The target was a NifU C-terminal domain-containing protein from Reichenbachiella, a member of a family involved in iron-sulfur cluster assembly. Its binding site consisted of neighbouring helices and a short stretch of loop, with a largely hydrophobic centre and charged residues around the rim.

Target sequence: MDNNTKETLLEKINGAIDNIRPYLEADGGDVRVVDIDDNFVVFVELLGACEACPMSPMTMKAGIEEAIKRVAPEVTSIKAINTQPAE

The starting design was a helical minibinder of 90 residues: SSAMKRIRRAANEIFRILAEFFSRRQAEMMAFLIKEAMERGVENGDGRKALEDAESVVASFNEANGKSKARLEKILAKVRKVMAKYIPPN

Structure prediction before any mutation:
């Protein structure tokens, strides 16, 4: 993936995240984009997530993934680097 | 516009349907994502994609919460009604 394509993709992704961030923050959560790989997997860091909370890490990831795919359909999946369960 | 007004109204109805089954904050985020799907459907003239996107949101949140496909048909019916003129007759 060339740098121009990656920069454009990151801009779209961050825009989509900004639109849903208020819903995450309402439960004390947040998210930041860490990287995108050559397979179009987006790596994010989930902040403040609570497994037992209504906005669980899985729910946050679902919302983030849906928001991102609407602006960047080439994205294949989202991976959370700091809340991943055992493989 | 009249389309945007109908979309906003439908999103409010969708929120109320979802809030019976999901937490308020989950329902708010889901309704927002579905509202954006309908807005894109109007902007692009692609009501089929709006339906697909709405279906994806409900399915993804159901799966993330270990729920059945509850409310999916009610939500899709609301989206389809707003998107009707942007879906080819065949």
């Amino acid at each position: 993936m060339d740098n121009n394509t990656k920069e454009t993709l990151l801009e779209k992704i961050n825009g989509a995240i900004d639109n849903i961030r208020p819903y995450l923050e309402a439960d004390g959560g947040d998210v930041r984009v860490v990287d995108i790989d050559d397979n179009f997997v987006v790596f994010v860091e989930l902040l403040g997530a609570c497994e037992a909370c209504p906005m669980s890490p899985m729910t946050m990831k679902a919302g983030i993934e849906e928001a991102i795919k609407r602006v960047a359909p080439e994205v294949t999946s989202i991976k959370a680097i700091n809340t991943q369960p055992a493989e | 516009s009249s389309a945007m007004k109908r979309i906003r109204r439908a999103a409010n109805e969708i929120f109320r349907i979802l809030a019976e089954f999901f937490s308020r904050r989950q329902a708010e985020m889901m309704a927002f994502l579905i509202k954006e799907a309908m807005e894109r459907g109007v902007e692009n003239g692609d009501g089929r994609k709006a339906l697909e996107d709405a279906e994806s949101v409900v399915a993804s949140f159901n799966e993330a919460n270990g729920k059945s496909k509850a409310r999916l048909e009610k939500i899709l019916a609301k989206v389809r009604k707003v998107m009707a003129k942007y879906i080819p007759p065949n």

The binder's second helix laid Met29, Phe32 and Leu33 across the centre of the site, where the target offered Ile20, Tyr23, Leu24 and Ala67. Its third helix ran along target residues from Met58 to Arg70. Each step made one or two substitutions in the running best, initially this starting design. All structures and binding outcomes described here were computational predictions, and none was measured.

The first step, p.Met29Phe, was predicted to boost binding. Binder Met29 had rested against target Tyr23, Leu24, Met55 and Gly63, and phenylalanine kept those neighbours while also reaching Ile20. The larger, more rigid ring probably filled this hydrophobic hollow more completely. This variant became the running best.

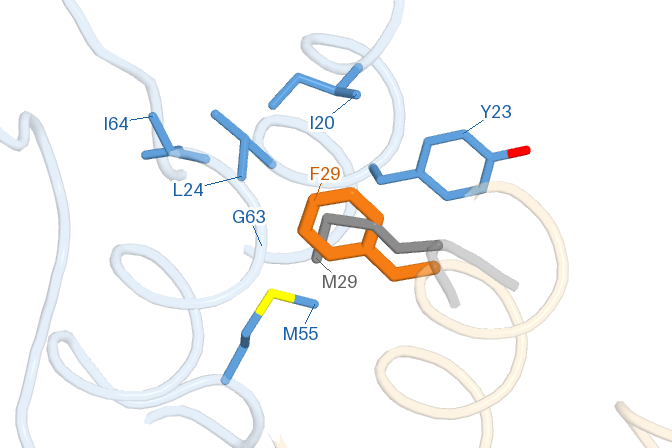
Binder p.Met29Phe among target Ile20, Tyr23, Leu24, Met55, Gly63 and Ile64, with the old side chain gray, the new one orange and target residues blue. Throughout, dashed lines are the polar contacts of just the one model drawn; a bond that most other predictions lack is treated as absent in the text.

With p.Gln26Tyr + p.Phe61Leu, the design was predicted to bind far worse. Binder Gln26, in the second helix, had hydrogen-bonded to the backbone of target Pro54, while Phe61, in the third, had covered target Thr59, Ala62 and Gly63. The variant could not be placed reliably on the target. Either added bulk beside the loop or loss of the broad ring could have been responsible.

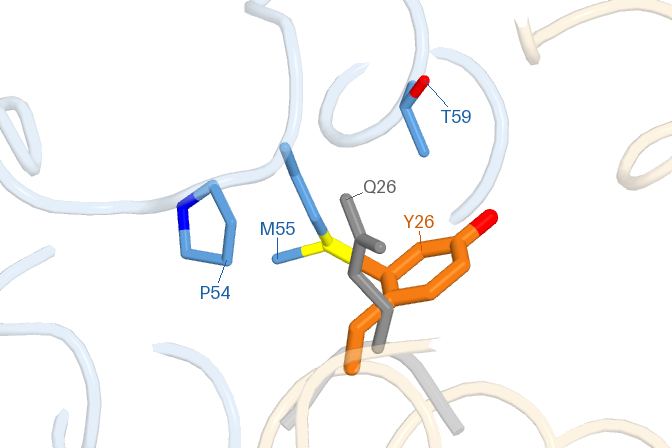
Binder p.Gln26Tyr beside target Pro54, Met55 and Thr59.

The predicted effect of p.Gln26Glu + p.Glu36Gln was neutral. Binder Glu26 exchanged the backbone hydrogen bond for one to target Thr59 and leaned against Met55. Farther along the second helix, Glu36 had hydrogen-bonded to target Asn19, which Gln36 only grazed. Both substitutions preserved side-chain size, which may explain the tolerance, but neither was carried forward.

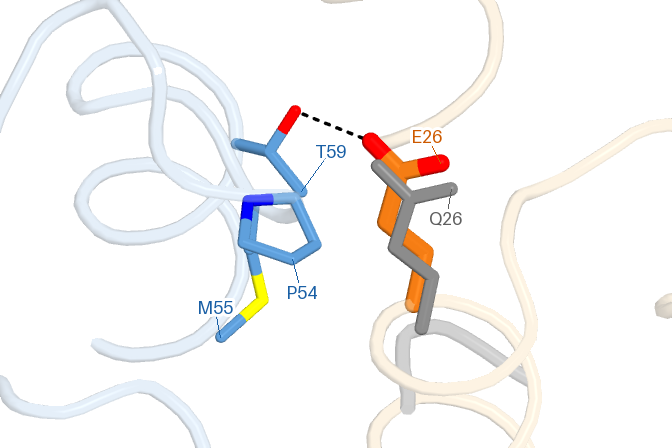
Binder p.Gln26Glu with target Pro54, Met55 and Thr59.

Next came p.Glu28Asn + p.Phe32Leu, which was predicted to diminish binding sharply. Binder Glu28 and Phe32 had both lain against target Tyr23, with the phenylalanine also touching Asn19 and Ile20. No dependable binding arrangement emerged. Shortening both side chains plausibly removed support around the target's tyrosine, although this step could not separate their contributions.

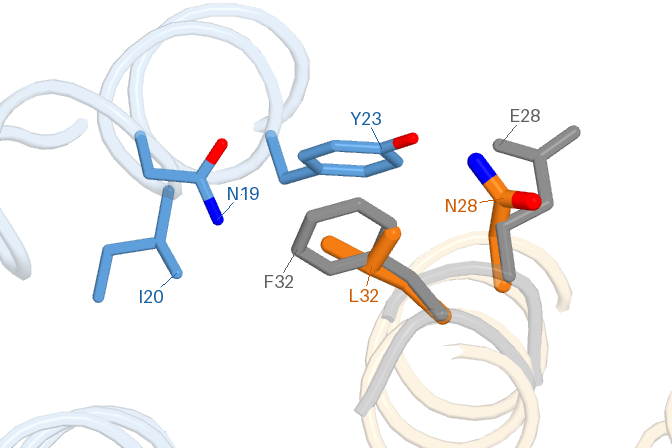
Binder p.Glu28Asn + p.Phe32Leu near target Asn19, Ile20 and Tyr23.

For p.Ser56Leu, the predicted effect was strongly negative. Ser56, on the binder's third helix, had formed a hydrogen bond with target Glu66, and with leucine there the binder's placement became uncertain. Leucine has no hydroxyl to offer a carboxylate and needs more room, so this rim position appeared to suit a small polar residue.

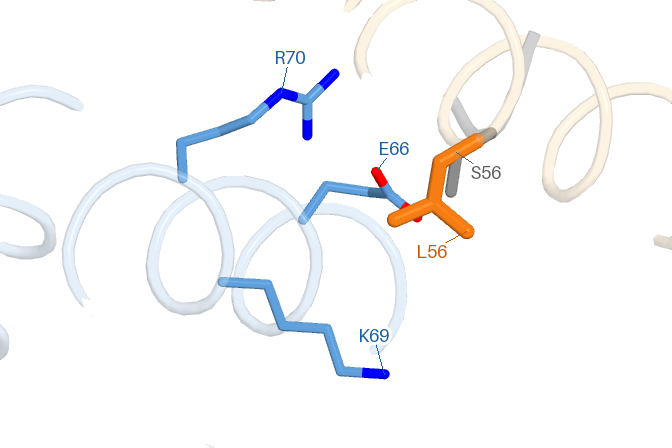
Binder p.Ser56Leu, overlaid on the earlier design's pose, with target Glu66, Lys69 and Arg70.

The variant carrying p.Phe29Tyr + p.Ala37Asp was predicted to bind much worse. Binder Phe29 had occupied the hydrophobic hollow, whereas Ala37 had merely brushed target Arg70. The new complex was too uncertain for its contacts to be interpreted. Burying a tyrosine hydroxyl without a partner is generally costly and offered one explanation, but the aspartate could not be ruled out.

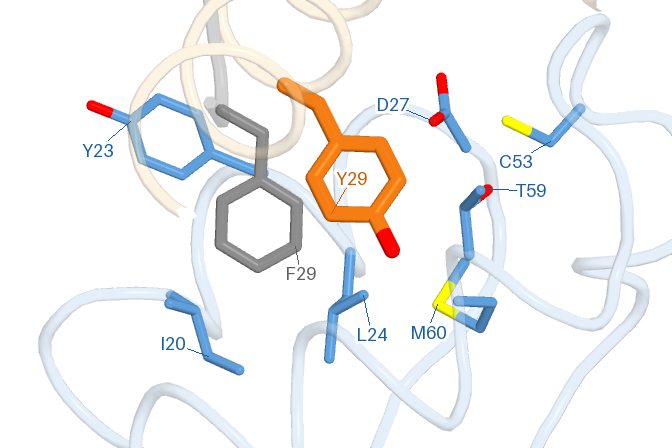
Binder p.Phe29Tyr amid target Ile20, Tyr23, Leu24, Asp27, Cys53, Thr59 and Met60.

The charge reversal p.Arg40Asp left predicted binding about the same. Arg40, in the binder's second helix, had sat against the likewise positive target Arg70, and aspartate turned that encounter into a salt bridge. Binder Glu36 also paired with Arg70, but binder Asp53 lost its own bridge to it, and binder Glu28 lost contact with target Tyr23. The gains and losses seemed to cancel, and the running best kept Arg40.

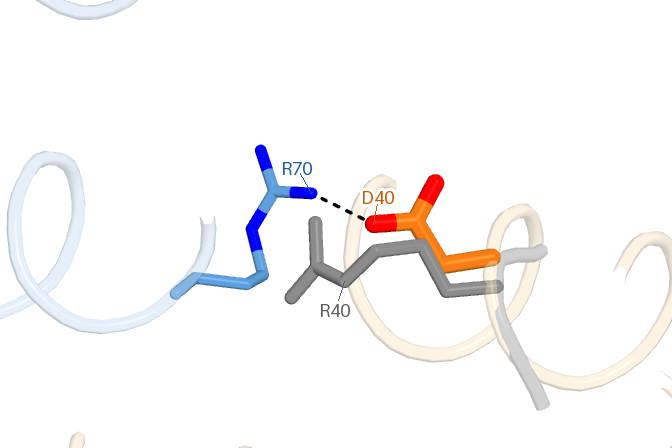
Binder p.Arg40Asp next to target Arg70.

Combining p.Glu36Arg + p.Ser60Met was predicted to diminish binding greatly. Binder Glu36 had hydrogen-bonded to target Asn19, and binder Ser60 to target Glu66. The variant had no well-defined position on the target. Arginine may have brought unwelcome positive charge near target Arg70, while methionine replaced a compact hydrogen-bond donor with a long nonpolar chain.

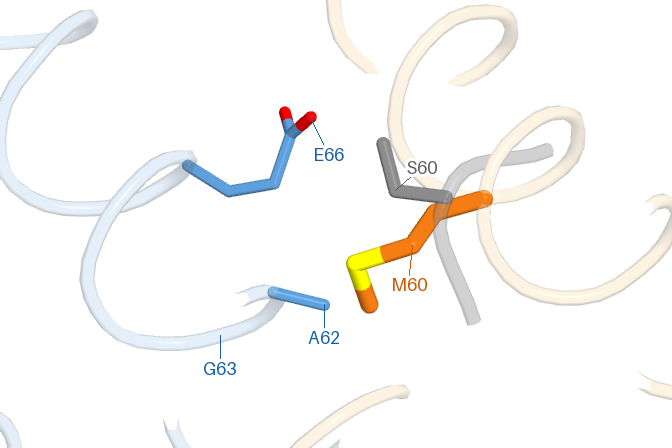
Binder p.Ser60Met, superimposed on the earlier design's pose, with target Ala62, Gly63 and Glu66.

The step p.Leu33Gln + p.Phe61Tyr had a large negative predicted effect. Binder Leu33 had nestled against target Ala67, and binder Phe61 against target Thr59, Ala62 and Gly63. No trustworthy contacts could be assigned afterwards. Both substitutions added polar groups facing a mostly nonpolar surface, which probably offered little compensation for stripping away their water.

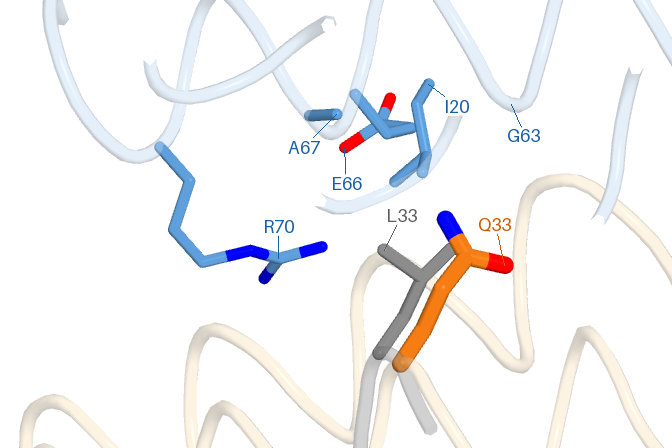
Binder p.Leu33Gln among target Ile20, Gly63, Glu66, Ala67 and Arg70.

Tried alone, p.Phe32Leu gave a design predicted to bind far worse. Binder Leu32 still touched target Ile20 and Tyr23 but no longer reached Asn19. Hydrophobic character alone was apparently insufficient, and the reach and flat face of the ring probably mattered. This substitution could also have accounted for the earlier result in which it accompanied p.Glu28Asn.

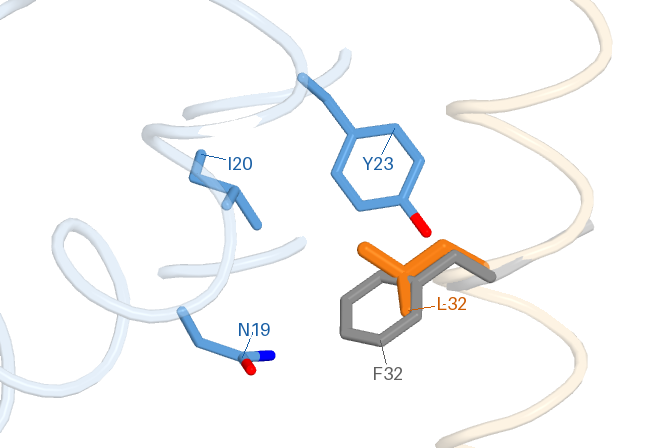
Binder p.Phe32Leu against target Asn19, Ile20 and Tyr23.

The pair p.Gln26Tyr + p.Asp53Lys was predicted to diminish binding severely. Asp53, in the binder's third helix, had held target Arg70 through a salt bridge and a backbone hydrogen bond, and lysine put a like charge in its place. The resulting complex was unreliable. Repulsion was a plausible cause, but tyrosine again displaced the glutamine that had bonded to target Pro54, so the blame could not be divided.

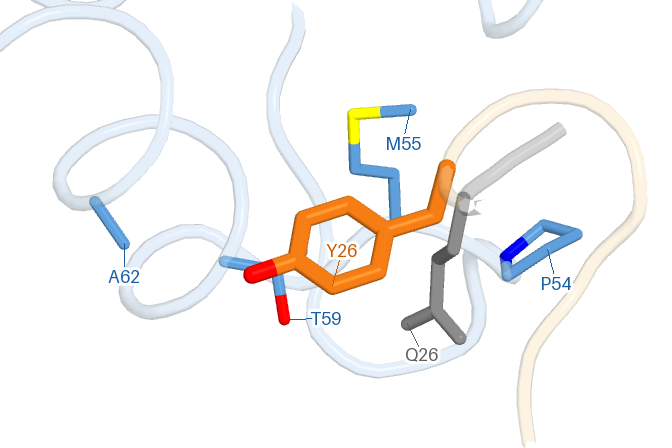
Binder p.Gln26Tyr, laid onto the earlier design's pose, with target Pro54, Met55, Thr59 and Ala62.

With p.Phe29Trp + p.Arg40Met, the design was predicted to bind about as well as the running best. Binder Trp29 kept the phenylalanine's contacts and extended to target Met60 and Ile64, while Met40 lay against target Arg70 without charge repulsion. Elsewhere, binder Gln26 and Asn65 lost hydrogen bonds to target Pro54 and Thr59, respectively, and binder Phe61 left target Ala62. Fitting the larger ring may have disturbed its surroundings, and the pair was not retained.

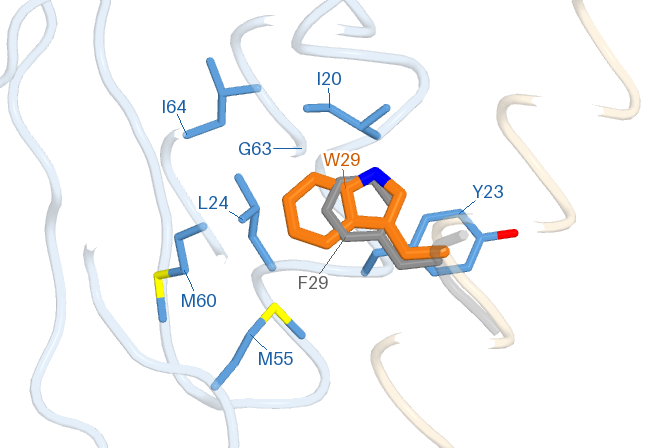
Binder p.Phe29Trp surrounded by target Ile20, Tyr23, Leu24, Met55, Met60, Gly63 and Ile64.

The predicted effect of p.Glu36Asn was strongly negative. Binder Glu36 had reached target Asn19 with a hydrogen bond, whereas the asparagine variant found no convincing fit. Asparagine is both shorter and uncharged. Since uncharged glutamine had been tolerated alongside p.Gln26Glu, lost length was a possible explanation, though the glutamate added in that step might have masked a need for charge.

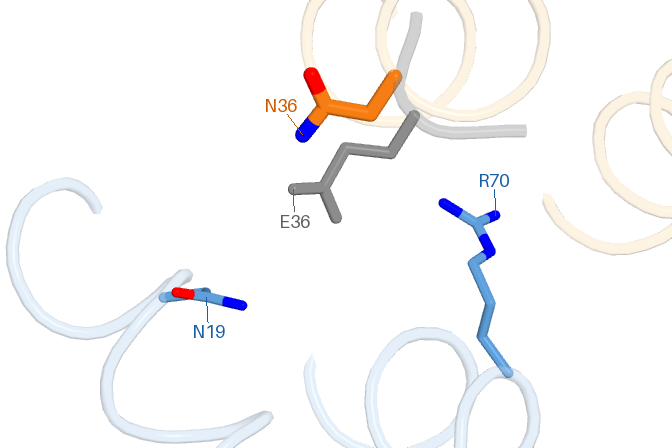
Binder p.Glu36Asn with target Asn19 and Arg70.

Bringing together p.Phe29Trp + p.Glu36Gln was predicted to diminish binding greatly. The substitutions altered the binder's ring in the central hollow and its hydrogen-bond partner for target Asn19, and the binding geometry became uncertain. Each had appeared in a neutral pair, so tolerance evidently depended on the accompanying change. The contacts did not reveal why.

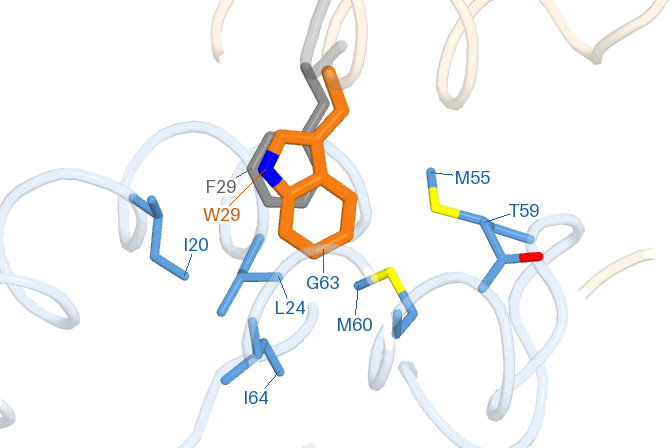
Binder p.Phe29Trp among target Ile20, Leu24, Met55, Thr59, Met60, Gly63 and Ile64.

After p.Asp53His + p.Val57Ala, the design was predicted to bind much worse. Binder His53 still rested on target Arg70 but made neither the salt bridge nor the backbone hydrogen bond. Binder Val57 had pressed against target Glu66, whereas alanine kept no lasting contact. The third helix thus lost both charge pairing and packing, and either could have driven the decline.

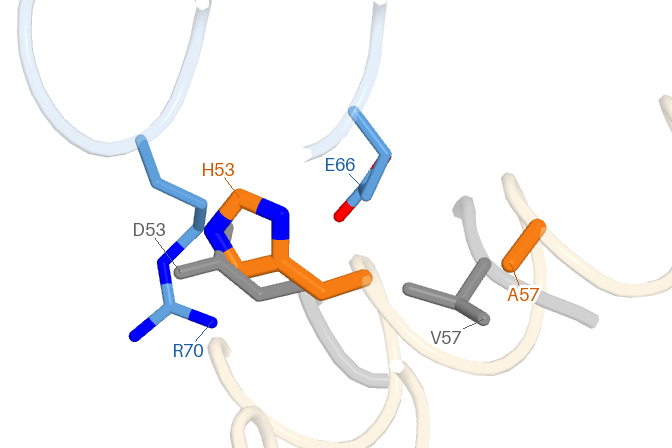
Binder p.Asp53His + p.Val57Ala opposite target Glu66 and Arg70.

The single substitution p.Glu36Ser had a large negative predicted effect. Where binder Glu36 had bonded to target Asn19, the serine variant gave no interface clear enough to read. Serine can form hydrogen bonds, but only close to its own backbone. Together with the asparagine result, this suggested that a short polar residue could not stand in for glutamate.

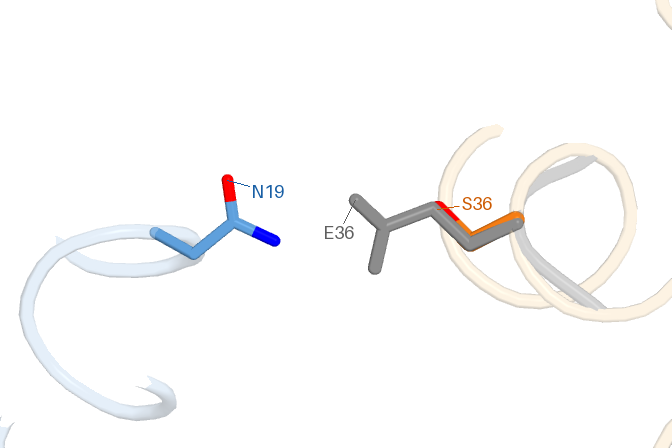
Binder p.Glu36Ser, overlaid on the earlier design's pose, near target Asn19.

On the third helix, p.Ser56Asn + p.Val57Tyr was predicted to diminish binding sharply. Both binder residues had engaged target Glu66, serine through a hydrogen bond and valine through packing. The variant's position on the target remained unresolved. Both replacements were larger, so they may have crowded a place where the helices approached closely.

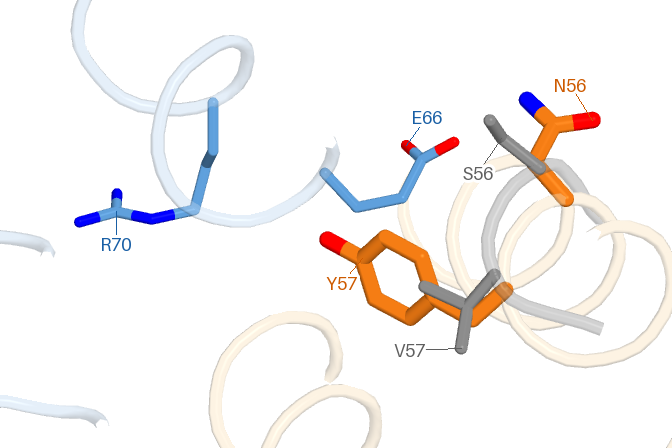
Binder p.Ser56Asn + p.Val57Tyr beside target Glu66 and Arg70.

The design with p.Phe21Tyr + p.Lys69Glu was predicted to bind better. Binder positions 21 and 69, in the first and fourth helices, made no sustained target contact before or after. Elsewhere, binder Arg25 lost its hydrogen bond to the backbone of target Ala26, and binder Asn65 lost its bond to target Thr59. The contacts therefore did not explain the gain, although an effect on the binder's fold or overall charge was possible. Both substitutions entered the running best.

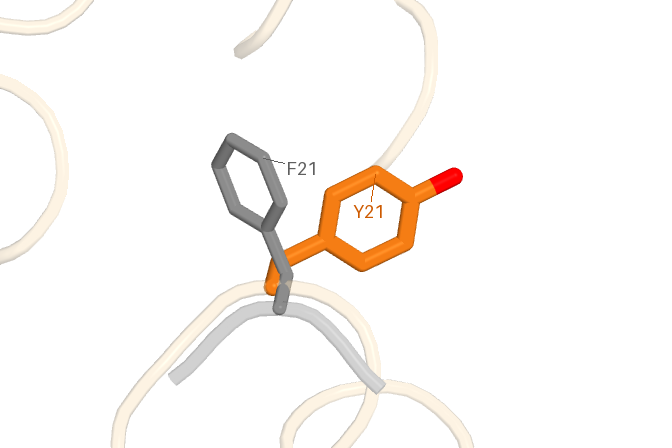
Binder p.Phe21Tyr, with no target residue close enough to be drawn.

The best design overall carried p.Phe21Tyr + p.Met29Phe + p.Lys69Glu and was predicted to bind far better than the starting design, with a confidently modelled interface.

Final sequence: SSAMKRIRRAANEIFRILAEYFSRRQAEFMAFLIKEAMERGVENGDGRKALEDAESVVASFNEANGKSEARLEKILAKVRKVMAKYIPPN

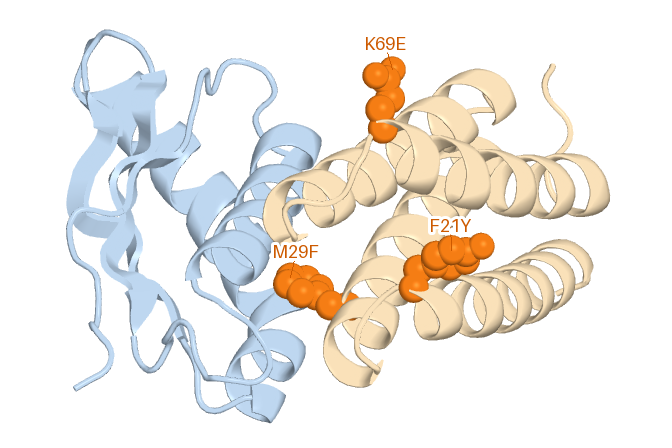
The whole final complex, with the target pale blue, the binder pale orange and the side chains of p.Phe21Tyr + p.Met29Phe + p.Lys69Glu as orange spheres.

At the centre of this target's site, the predictions favored nonpolar aromatic side chains: binder Phe29 in the hollow lined by target Ile20, Tyr23, Leu24, Met55 and Gly63, and binder Phe32 against target Asn19 and Tyr23. Tryptophan at binder position 29 brought no net gain in either pairing, and leucine at 32 was strongly disfavored. Binder Leu33 and Phe61 completed the hydrophobic patch, though they were tested only in pairs. Away from the interface, binder Tyr21 and Glu69 were favored together.

Around the rim, the predictions favored keeping binder Glu36 within reach of target Asn19 and a small, polar Ser56 beside target Glu66 and Arg70. Paired steps gave less direct support for binder Asp53 opposite target Arg70, and for compact Val57 and Ser60 against target Glu66. The salt bridge from binder Arg25 to target Asp27 persisted but was never tested, while adding one from binder position 40 gave no predicted advantage. The changes to avoid were shortening binder residues 32 or 36 and putting a bulky nonpolar group at 56, and, more tentatively, adding polar groups to the hydrophobic patch, placing tyrosine at 26 or removing the acid at 53.